Biochemist: How does an antibody grip a patch of loops and strands where lysines sit among greasy side chains? The site is on phosphonoacetate hydrolase, and numbering runs sequentially along each chain.

The target: MSIPSCPECSSDYTYELDALIICPECAHEFTADSANNDAETDTQRDVIVDAVGNPLQDGDTVTITTTMKVKGAQQPLKAGMKVRNIRLNPDGGEHNIDCKIDGFGAMKLKSSIVKKA

The starting Fv: VH: QVQLQQSGPRLVRPSQTLSLTCAISGDSITNENYSWSWIRQSPSRGLEWLGRTFVRDGRYNDYAVSVKSRITVNPDTSRNQFTLQLNSVTPEDTALYYCAREYDEPGVPGGSYFDYWGQGTLVTVSS VL: QSALTQPASVSGSPGQSITISCTGTSSNIGLYNYVNWYQQHPDKAPKVLLYEVSKRPSGVSSRFSGSKSGNTASLTISGLQAEDQADYHCSSDHIDGIIVFGGGTKLTVL

Backbone model:
């Protein structure tokens, strides 16, 4: 089995350290999965985690951890509200969760303010 | 090119209603990426956000606490404009009034900024 | 009723860097990263310089930069030029869903 080249700089001098592959040329760190998966999403978006570090997936149910005011809404998004059937949006910047919340419609949330149910 | 053109009277008597209109060209008031605000400026209070209107499903206007009981902001989609009505004015409502387009990405809580402003209308409230 | 506090005036010479502070509370600047800066020349409407603390709209010089720490945001203007002489206003979203502004800072270029 061969160690993959660095995806950032194409160096062949990469080496394994535990579960990581390290490029000594540019200091990039990656896994064999990320190196072998040309169609996968970006690394930070490989694993979107909730407020406490649990991995999130499409279809998950989450609980909002922080009460938030929504512009033009009559009521806030309250801490403790459950949001079902989320969709991850790794390309959405800091608002990387797409969802629909009764009373608020389509919303974009930060994974850092939700907790996997 | 987006332009906001304001109109309305420059002198209003105390206890009357201040009414201003903001006409939009180069964009539609129904553009879902934007809401539409009124802001005023005076030497004593600086810039003061008054309120905003949405032309989106399920959203209500937001108004500053200081004027909430007296203010109405109305969209008019057929004329591509929105209005400010401020009831029961006093001399403390004398200010330079601006309308502004407010970028407000749909579905994102918080976060907005005013990218286009009208030319301003100095309204004097005096007997 | 939250007001953002800015210095009433600052001054600098051409080529220098200056910084304008904007201090709020945990209900506005300390809560969100939604601080904006507006430049206003005499007899003109304000123009957005920065949004979301440090982001520049298209057409705004990289000489304008922003940062935030705790309840205080800062606008820095590097390479000061005569045309930078203007009033500068900060704004922030507030937990109550309203927008609050600072009192404004007059920048004089000496």
């Amino acid at each position: 089995m061969s160690i993959p080249s660095c995806p950032e700089c194409s160096s062949d001098y990469t080496y394994e350290l535990d579960a990581l592959i390290i490029c000594p040329e540019c200091a990039h760190e990656f896994t064999a999965d990320s190196a072998n998966n040309d169609a996968e999403t970006d690394t930070q978006r490989d694993v979107i985690v909730d407020a406490v570090g649990n991995p999130l997936q499409d279809g998950d149910t989450v609980t909002i951890t922080t009460t938030m005011k929504v512009k033009g809404a009559q009521q806030p998004l309250k801490a403790g509200m459950k949001v079902r059937n989320i969709r991850l949006n790794p390309d959405g910047g800091e608002h990387n969760i797409d969802c629909k919340i009764d009373g608020f419609g389509a919303m974009k949330l930060k994974s850092s303010i939700v907790k996997k149910a | 090119q987006v332009q906001l053109q304001q109109s309305g009277p420059r002198l209003v008597r105390p206890s009357q209603t201040l009414s201003l209109t903001c006409a939009i060209s180069g964009d539609s008031i129904t553009n879902e990426n934007y809401s539409w605000s009124w802001i005023r400026q005076s030497p004593s209070r600086g810039l003061e956000w008054l309120g905003r209107t949405f032309v989106r499903d399920g959203r209500y206007n937001d108004y500053a606490v200081s004027v909430k009981s007296r203010i109405t902001v109305n969209p008019d989609t057929s004329r591509n404009q929105f209005t400010l009505q401020l009831n029961s004015v006093t001399p403390e409502d004398t200010a330079l009034y601006y309308c502004a387009r407010e970028y407000d990405e749909p579905g994102v809580p918080g976060g907005s900024y005013f990218d286009y402003w009208g030319q301003g209308t100095l309204v004097t409230v005096s007997s | 009723q939250s007001a953002l506090t800015q210095p009433a005036s600052v001054s600098g010479s051409p080529g220098q860097s200056i910084t304008i502070s904007c201090t709020g509370t945990s209900s506005n600047i300390g809560l969100y990263n939604y601080v904006n800066w507006y430049q206003q020349h005499p007899d003109k409407a304000p123009k957005v310089l920065l949004y979301e603390v440090s982001k520049r709209p298209s057409g705004v010089s990289s000489r304008f930069s922003g940062s935030k720490s705790g309840n205080t945001a800062s606008l820095t203007i590097s390479g000061l030029q005569a045309e930078d002489q203007a009033d500068y206003h900060c704004s922030s979203d507030h937990i109550d869903g309203i927008i609050v502004f600072g009192g404004g800072t007059k920048l004089t270029v000496l």

Structural biologist: It has to accommodate both charge and hydrocarbon. Every structure and outcome here is computed, not measured. Initially, heavy-chain CDR2 lies against target K71, G72 and Q74, while heavy-chain CDR3 reaches target H95, M107 and K108.

Biochemist: After heavy-chain G107H+S112G and light-chain Y32N, how well does it bind?

Structural biologist: Better, by prediction, so this becomes the baseline. Heavy-chain H107 keeps glycine's backbone hydrogen bond with target K108, adds a bond to the target A106 backbone, and rests against target A106 and M107. Filling that space plausibly helps, though no mutation is isolated. Target K71 switches salt-bridge partners, and target K108 loses its bridge.

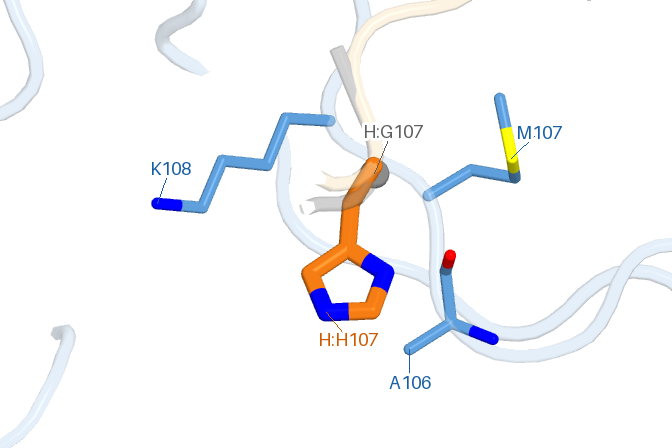
Heavy-chain G107H, old residue gray and new orange, with target A106, M107 and K108 in blue. These views use one predicted model apiece and draw its polar contacts as dashes; the description keeps to bonds found in a majority of the models.

Biochemist: Would heavy-chain F54N+D104E with light-chain G97T improve it?

Structural biologist: Probably not; it looks far worse, with no reliable placement predicted. In the baseline, heavy-chain F54 covers target K71 and G72, and heavy-chain D104 pairs with that lysine. Removing the ring and lengthening the acid may disturb this arrangement.

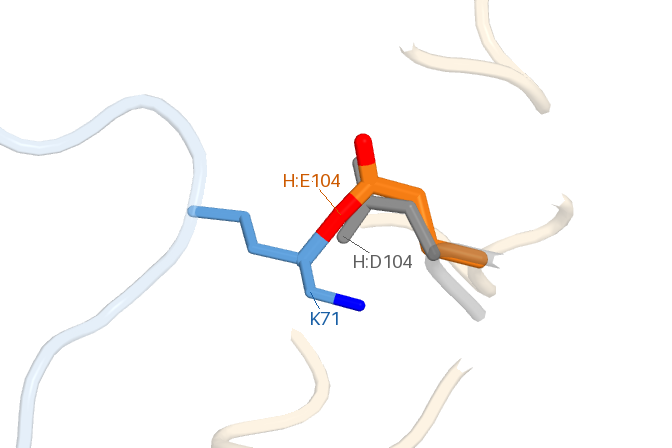
Heavy-chain D104E with target K71.

Biochemist: Quick question: does heavy-chain Y60L with light-chain L31Y+Y34T help?

Structural biologist: No, predicted binding falls. Heavy-chain L60 retains the contacts with target G72 and Q74, and light-chain Y31 bonds to the target K69 backbone. Losses elsewhere may outweigh that: heavy-chain Y103 releases target K71, and light-chain E52 loses its salt bridge with target K110.

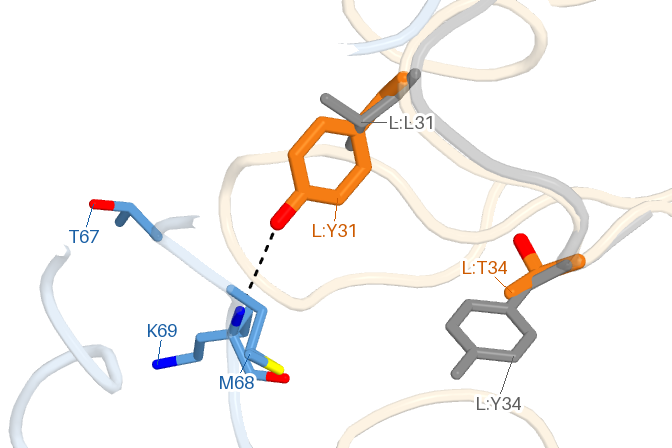
Light-chain L31Y+Y34T with target T67, M68 and K69, the old binder overlaid on the new pose.

Biochemist: What's the likely effect of heavy-chain G58D+R59Y+P109N?

Structural biologist: Likely a large loss in computed binding, with no trustworthy pose. Heavy-chain P109 normally nestles among target M68, L77, M107 and L109. Polar asparagine probably suits that hydrophobic patch poorly, though the other mutations could contribute.

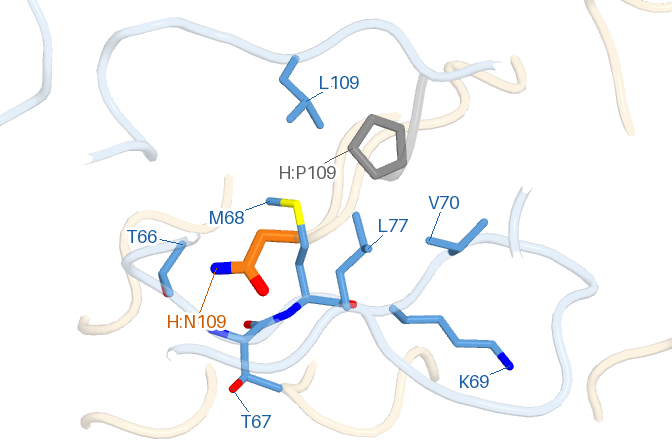
Heavy-chain P109N overlaid on the baseline pose, near target M68, V70, L77 and L109.

Biochemist: How well does it bind after heavy-chain G58P+E105A+P109L?

Structural biologist: Much less well, the prediction says, again without a dependable pose. Leucine is hydrophobic, so greasiness alone may not replace proline's compact ring. However, both mutants also remove heavy-chain G58, whose flexibility might matter.

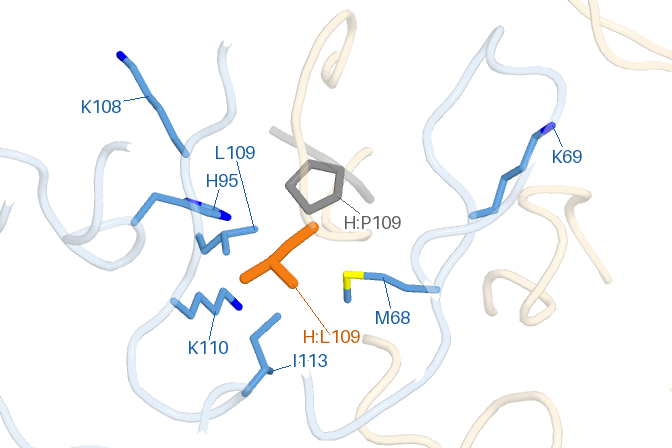
Heavy-chain P109L overlaid on the baseline pose, near target M68, H95 and L109.

Biochemist: Would heavy-chain G58R+R59Y+D104T make it better?

Structural biologist: Probably not; the modelled binding is worse. Heavy-chain T104 offers target K71 a hydrogen bond instead of a salt bridge. Heavy-chain Y59 loses arginine's contact with target G72, and heavy-chain Y60 loses its backbone bond there, suggesting a looser hold on this loop.

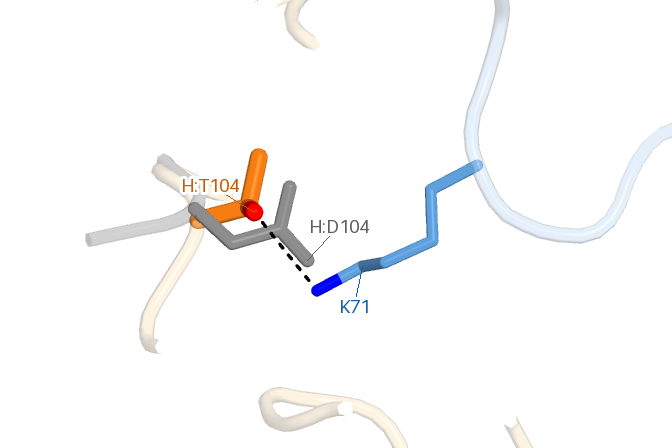
Heavy-chain D104T with target K71.

Biochemist: Does heavy-chain G58A+Y60L with light-chain I95T strengthen binding?

Structural biologist: No, it is predicted to be far worse, and its placement is uncertain. Heavy-chain G58 and light-chain I95 only graze the target in the baseline, and heavy-chain Y60L keeps its contacts in the earlier mutant, so contacts don't explain this drop.

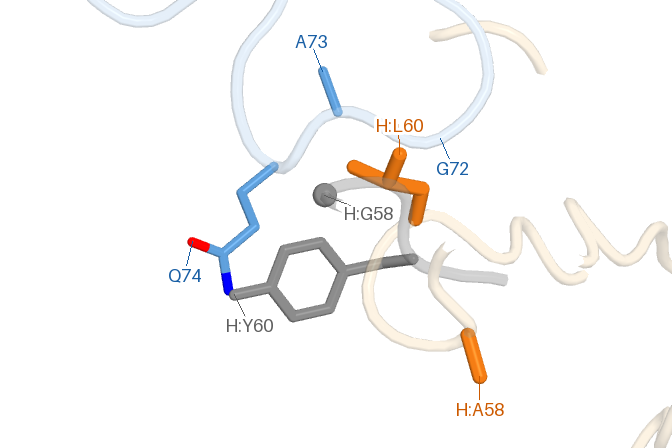
Heavy-chain G58A+Y60L overlaid on the baseline pose, with target G72, A73 and Q74.

Biochemist: What should I expect from heavy-chain Y60L+G110F with light-chain N32R?

Structural biologist: A predicted loss. Heavy-chain F110 leans on target M68 and V70, where glycine hardly reaches the target. But target K71 loses contacts with heavy-chain E102, Y103 and D104, including a salt bridge, while gaining a backbone bond with heavy-chain P109. The added packing may not repay that rearrangement.

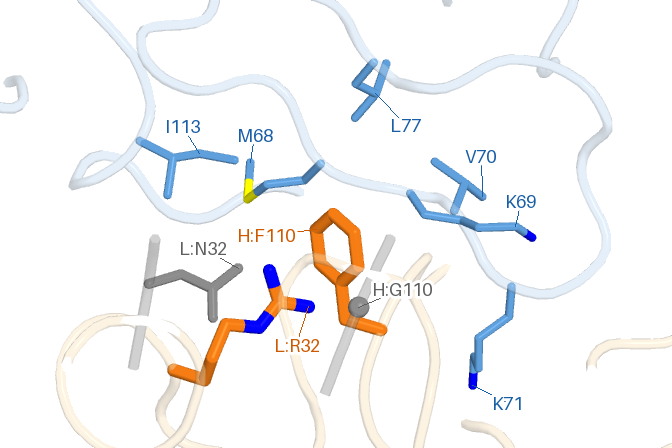
Heavy-chain G110F and light-chain N32R near target M68, V70 and K71.

Biochemist: After heavy-chain F54V+R59D and light-chain E52M, how does it bind?

Structural biologist: Probably far less well; no convincing complex is predicted. Methionine removes light-chain E52's repulsion with target E94, but also its salt bridge with target K110. Both heavy-chain mutations shorten side chains lying against target G72, which may leave that loop unsupported.

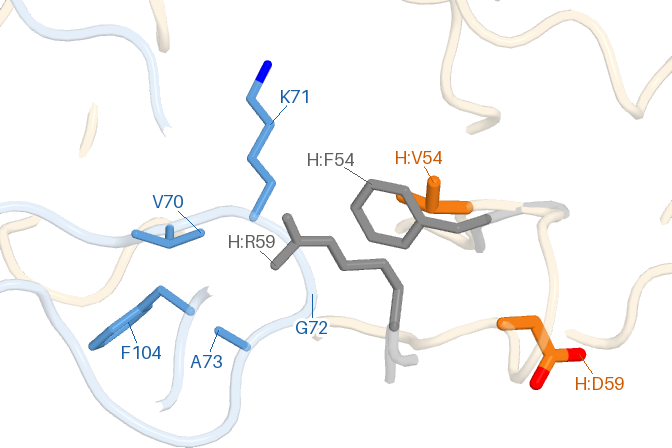
Heavy-chain F54V+R59D overlaid on the baseline pose, near target K71, G72 and F104.

Biochemist: Would heavy-chain Y103F with light-chain L31Y+E52Q be an improvement?

Structural biologist: Probably not; it looks worse in the model. Neutral light-chain Q52 gives up the bridge to target K110, and heavy-chain F103 no longer bonds to target K71. That bond comes from the backbone, so its loss may reflect this mutant's shifted pose. Heavy-chain D62 also loses a bridge to target K69.

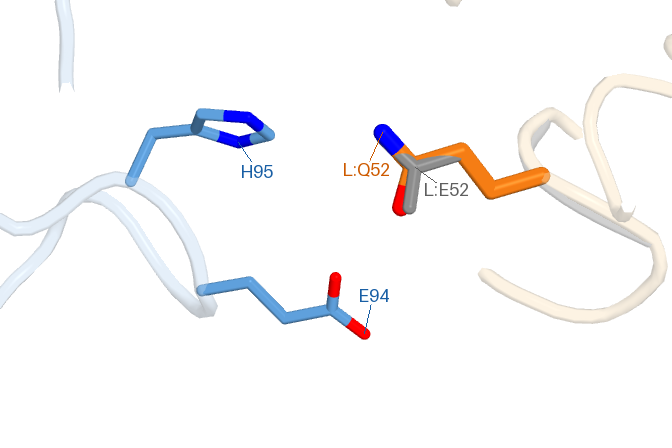
Light-chain E52Q with target E94 and H95, the old binder overlaid on the new pose.

Biochemist: Does heavy-chain D57E+D104S+G110E make it bind better?

Structural biologist: Yes, predicted binding rises, making this the baseline. Heavy-chain E110 hydrogen-bonds to target H95 and forms a salt bridge with target K110, which glycine cannot do. Heavy-chain E105 regains its bridge to target K108. These plausibly outweigh heavy-chain S104 giving up the bridge to target K71. Heavy-chain E57 makes no lasting contact.

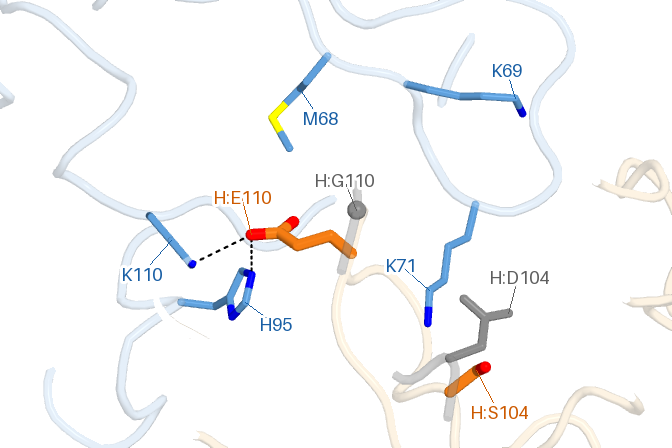
Heavy-chain D104S+G110E near target K71, H95 and K110.

Biochemist: What's the likely effect of heavy-chain Y60T+H107W with light-chain D93E?

Structural biologist: A large predicted loss. Heavy-chain W107 still covers target A106 and M107 but lacks histidine's hydrogen bond to the target backbone. Heavy-chain T60 stays against target Q74 without tyrosine's hydrogen bond, though it adds one to target G72. Precise polar fit may matter here, but these modest changes hardly explain the drop's size.

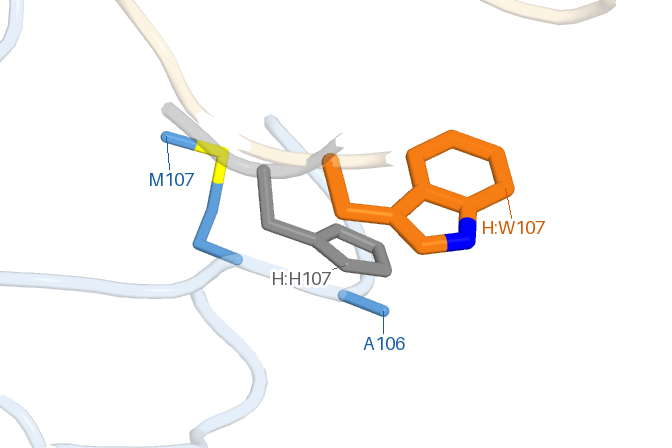
Heavy-chain H107W with target A106 and M107, the old binder overlaid on the new pose.

Biochemist: How does it fare after heavy-chain P106A and light-chain N33G+G97T?

Structural biologist: It is expected to bind better and becomes the baseline. None of these positions makes substantial contact before or after, so the effect may be indirect, through loop shape. Heavy-chain S104 and V108 gain hydrogen bonds to target K71, and heavy-chain R59 to the target F104 backbone, while heavy-chain E102 loses its salt bridge.

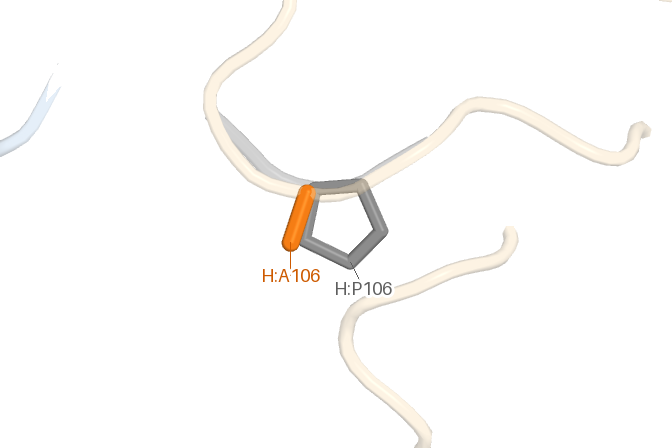
Heavy-chain P106A, with no target residue near enough to draw.

Biochemist: Would heavy-chain R52Y+E110Q with light-chain I95E make it better?

Structural biologist: Probably not; the prediction is far worse, with no credible pose. Glutamine cannot keep heavy-chain E110's salt bridge with target K110. The other mutations may also disturb heavy-chain R52's packing against target K71 and light-chain I95's backbone bond to target K69.

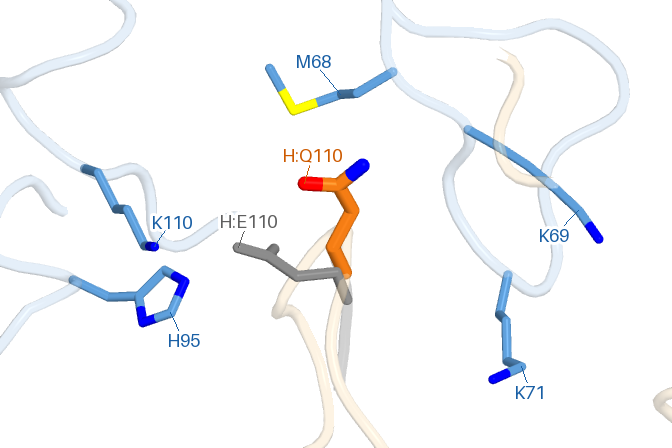
Heavy-chain E110Q near target K71, H95 and K110.

Biochemist: Which design comes out best overall?

Structural biologist: The one carrying heavy-chain D57E+D104S+P106A+G107H+G110E+S112G and light-chain Y32N+N33G+G97T. It is predicted to bind far better than the start, with moderate confidence in its interface.

Its sequence: VH: QVQLQQSGPRLVRPSQTLSLTCAISGDSITNENYSWSWIRQSPSRGLEWLGRTFVREGRYNDYAVSVKSRITVNPDTSRNQFTLQLNSVTPEDTALYYCAREYSEAHVPEGGYFDYWGQGTLVTVSS VL: QSALTQPASVSGSPGQSITISCTGTSSNIGLNGYVNWYQQHPDKAPKVLLYEVSKRPSGVSSRFSGSKSGNTASLTISGLQAEDQADYHCSSDHIDTIIVFGGGTKLTVL

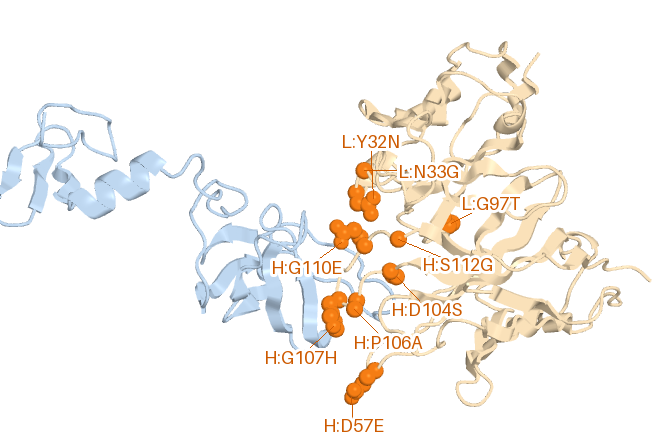
The final complex, target pale blue and binder pale orange, with side chains that differ from the start as orange spheres.

Biochemist: So what does this target want?

Structural biologist: The predictions favor a heavy-chain CDR3 with histidine at 107 along target A106 to K108, proline at 109 against target M68, V70 and M107, and glutamates at 105 and 110 facing target K108 and K110. Around target K71 and G72, they favor packing from heavy-chain R52, F54 and R59, with hydrogen bonds from heavy-chain Y60, D62 and S104; that lysine apparently needs no salt bridge.

They discourage trimming those CDR2 side chains, replacing heavy-chain G58 or P109, putting large aromatics at heavy-chain 107 or 110, and neutralizing heavy-chain E110 or light-chain E52. Because every mutant combines mutations, each preference remains an inference.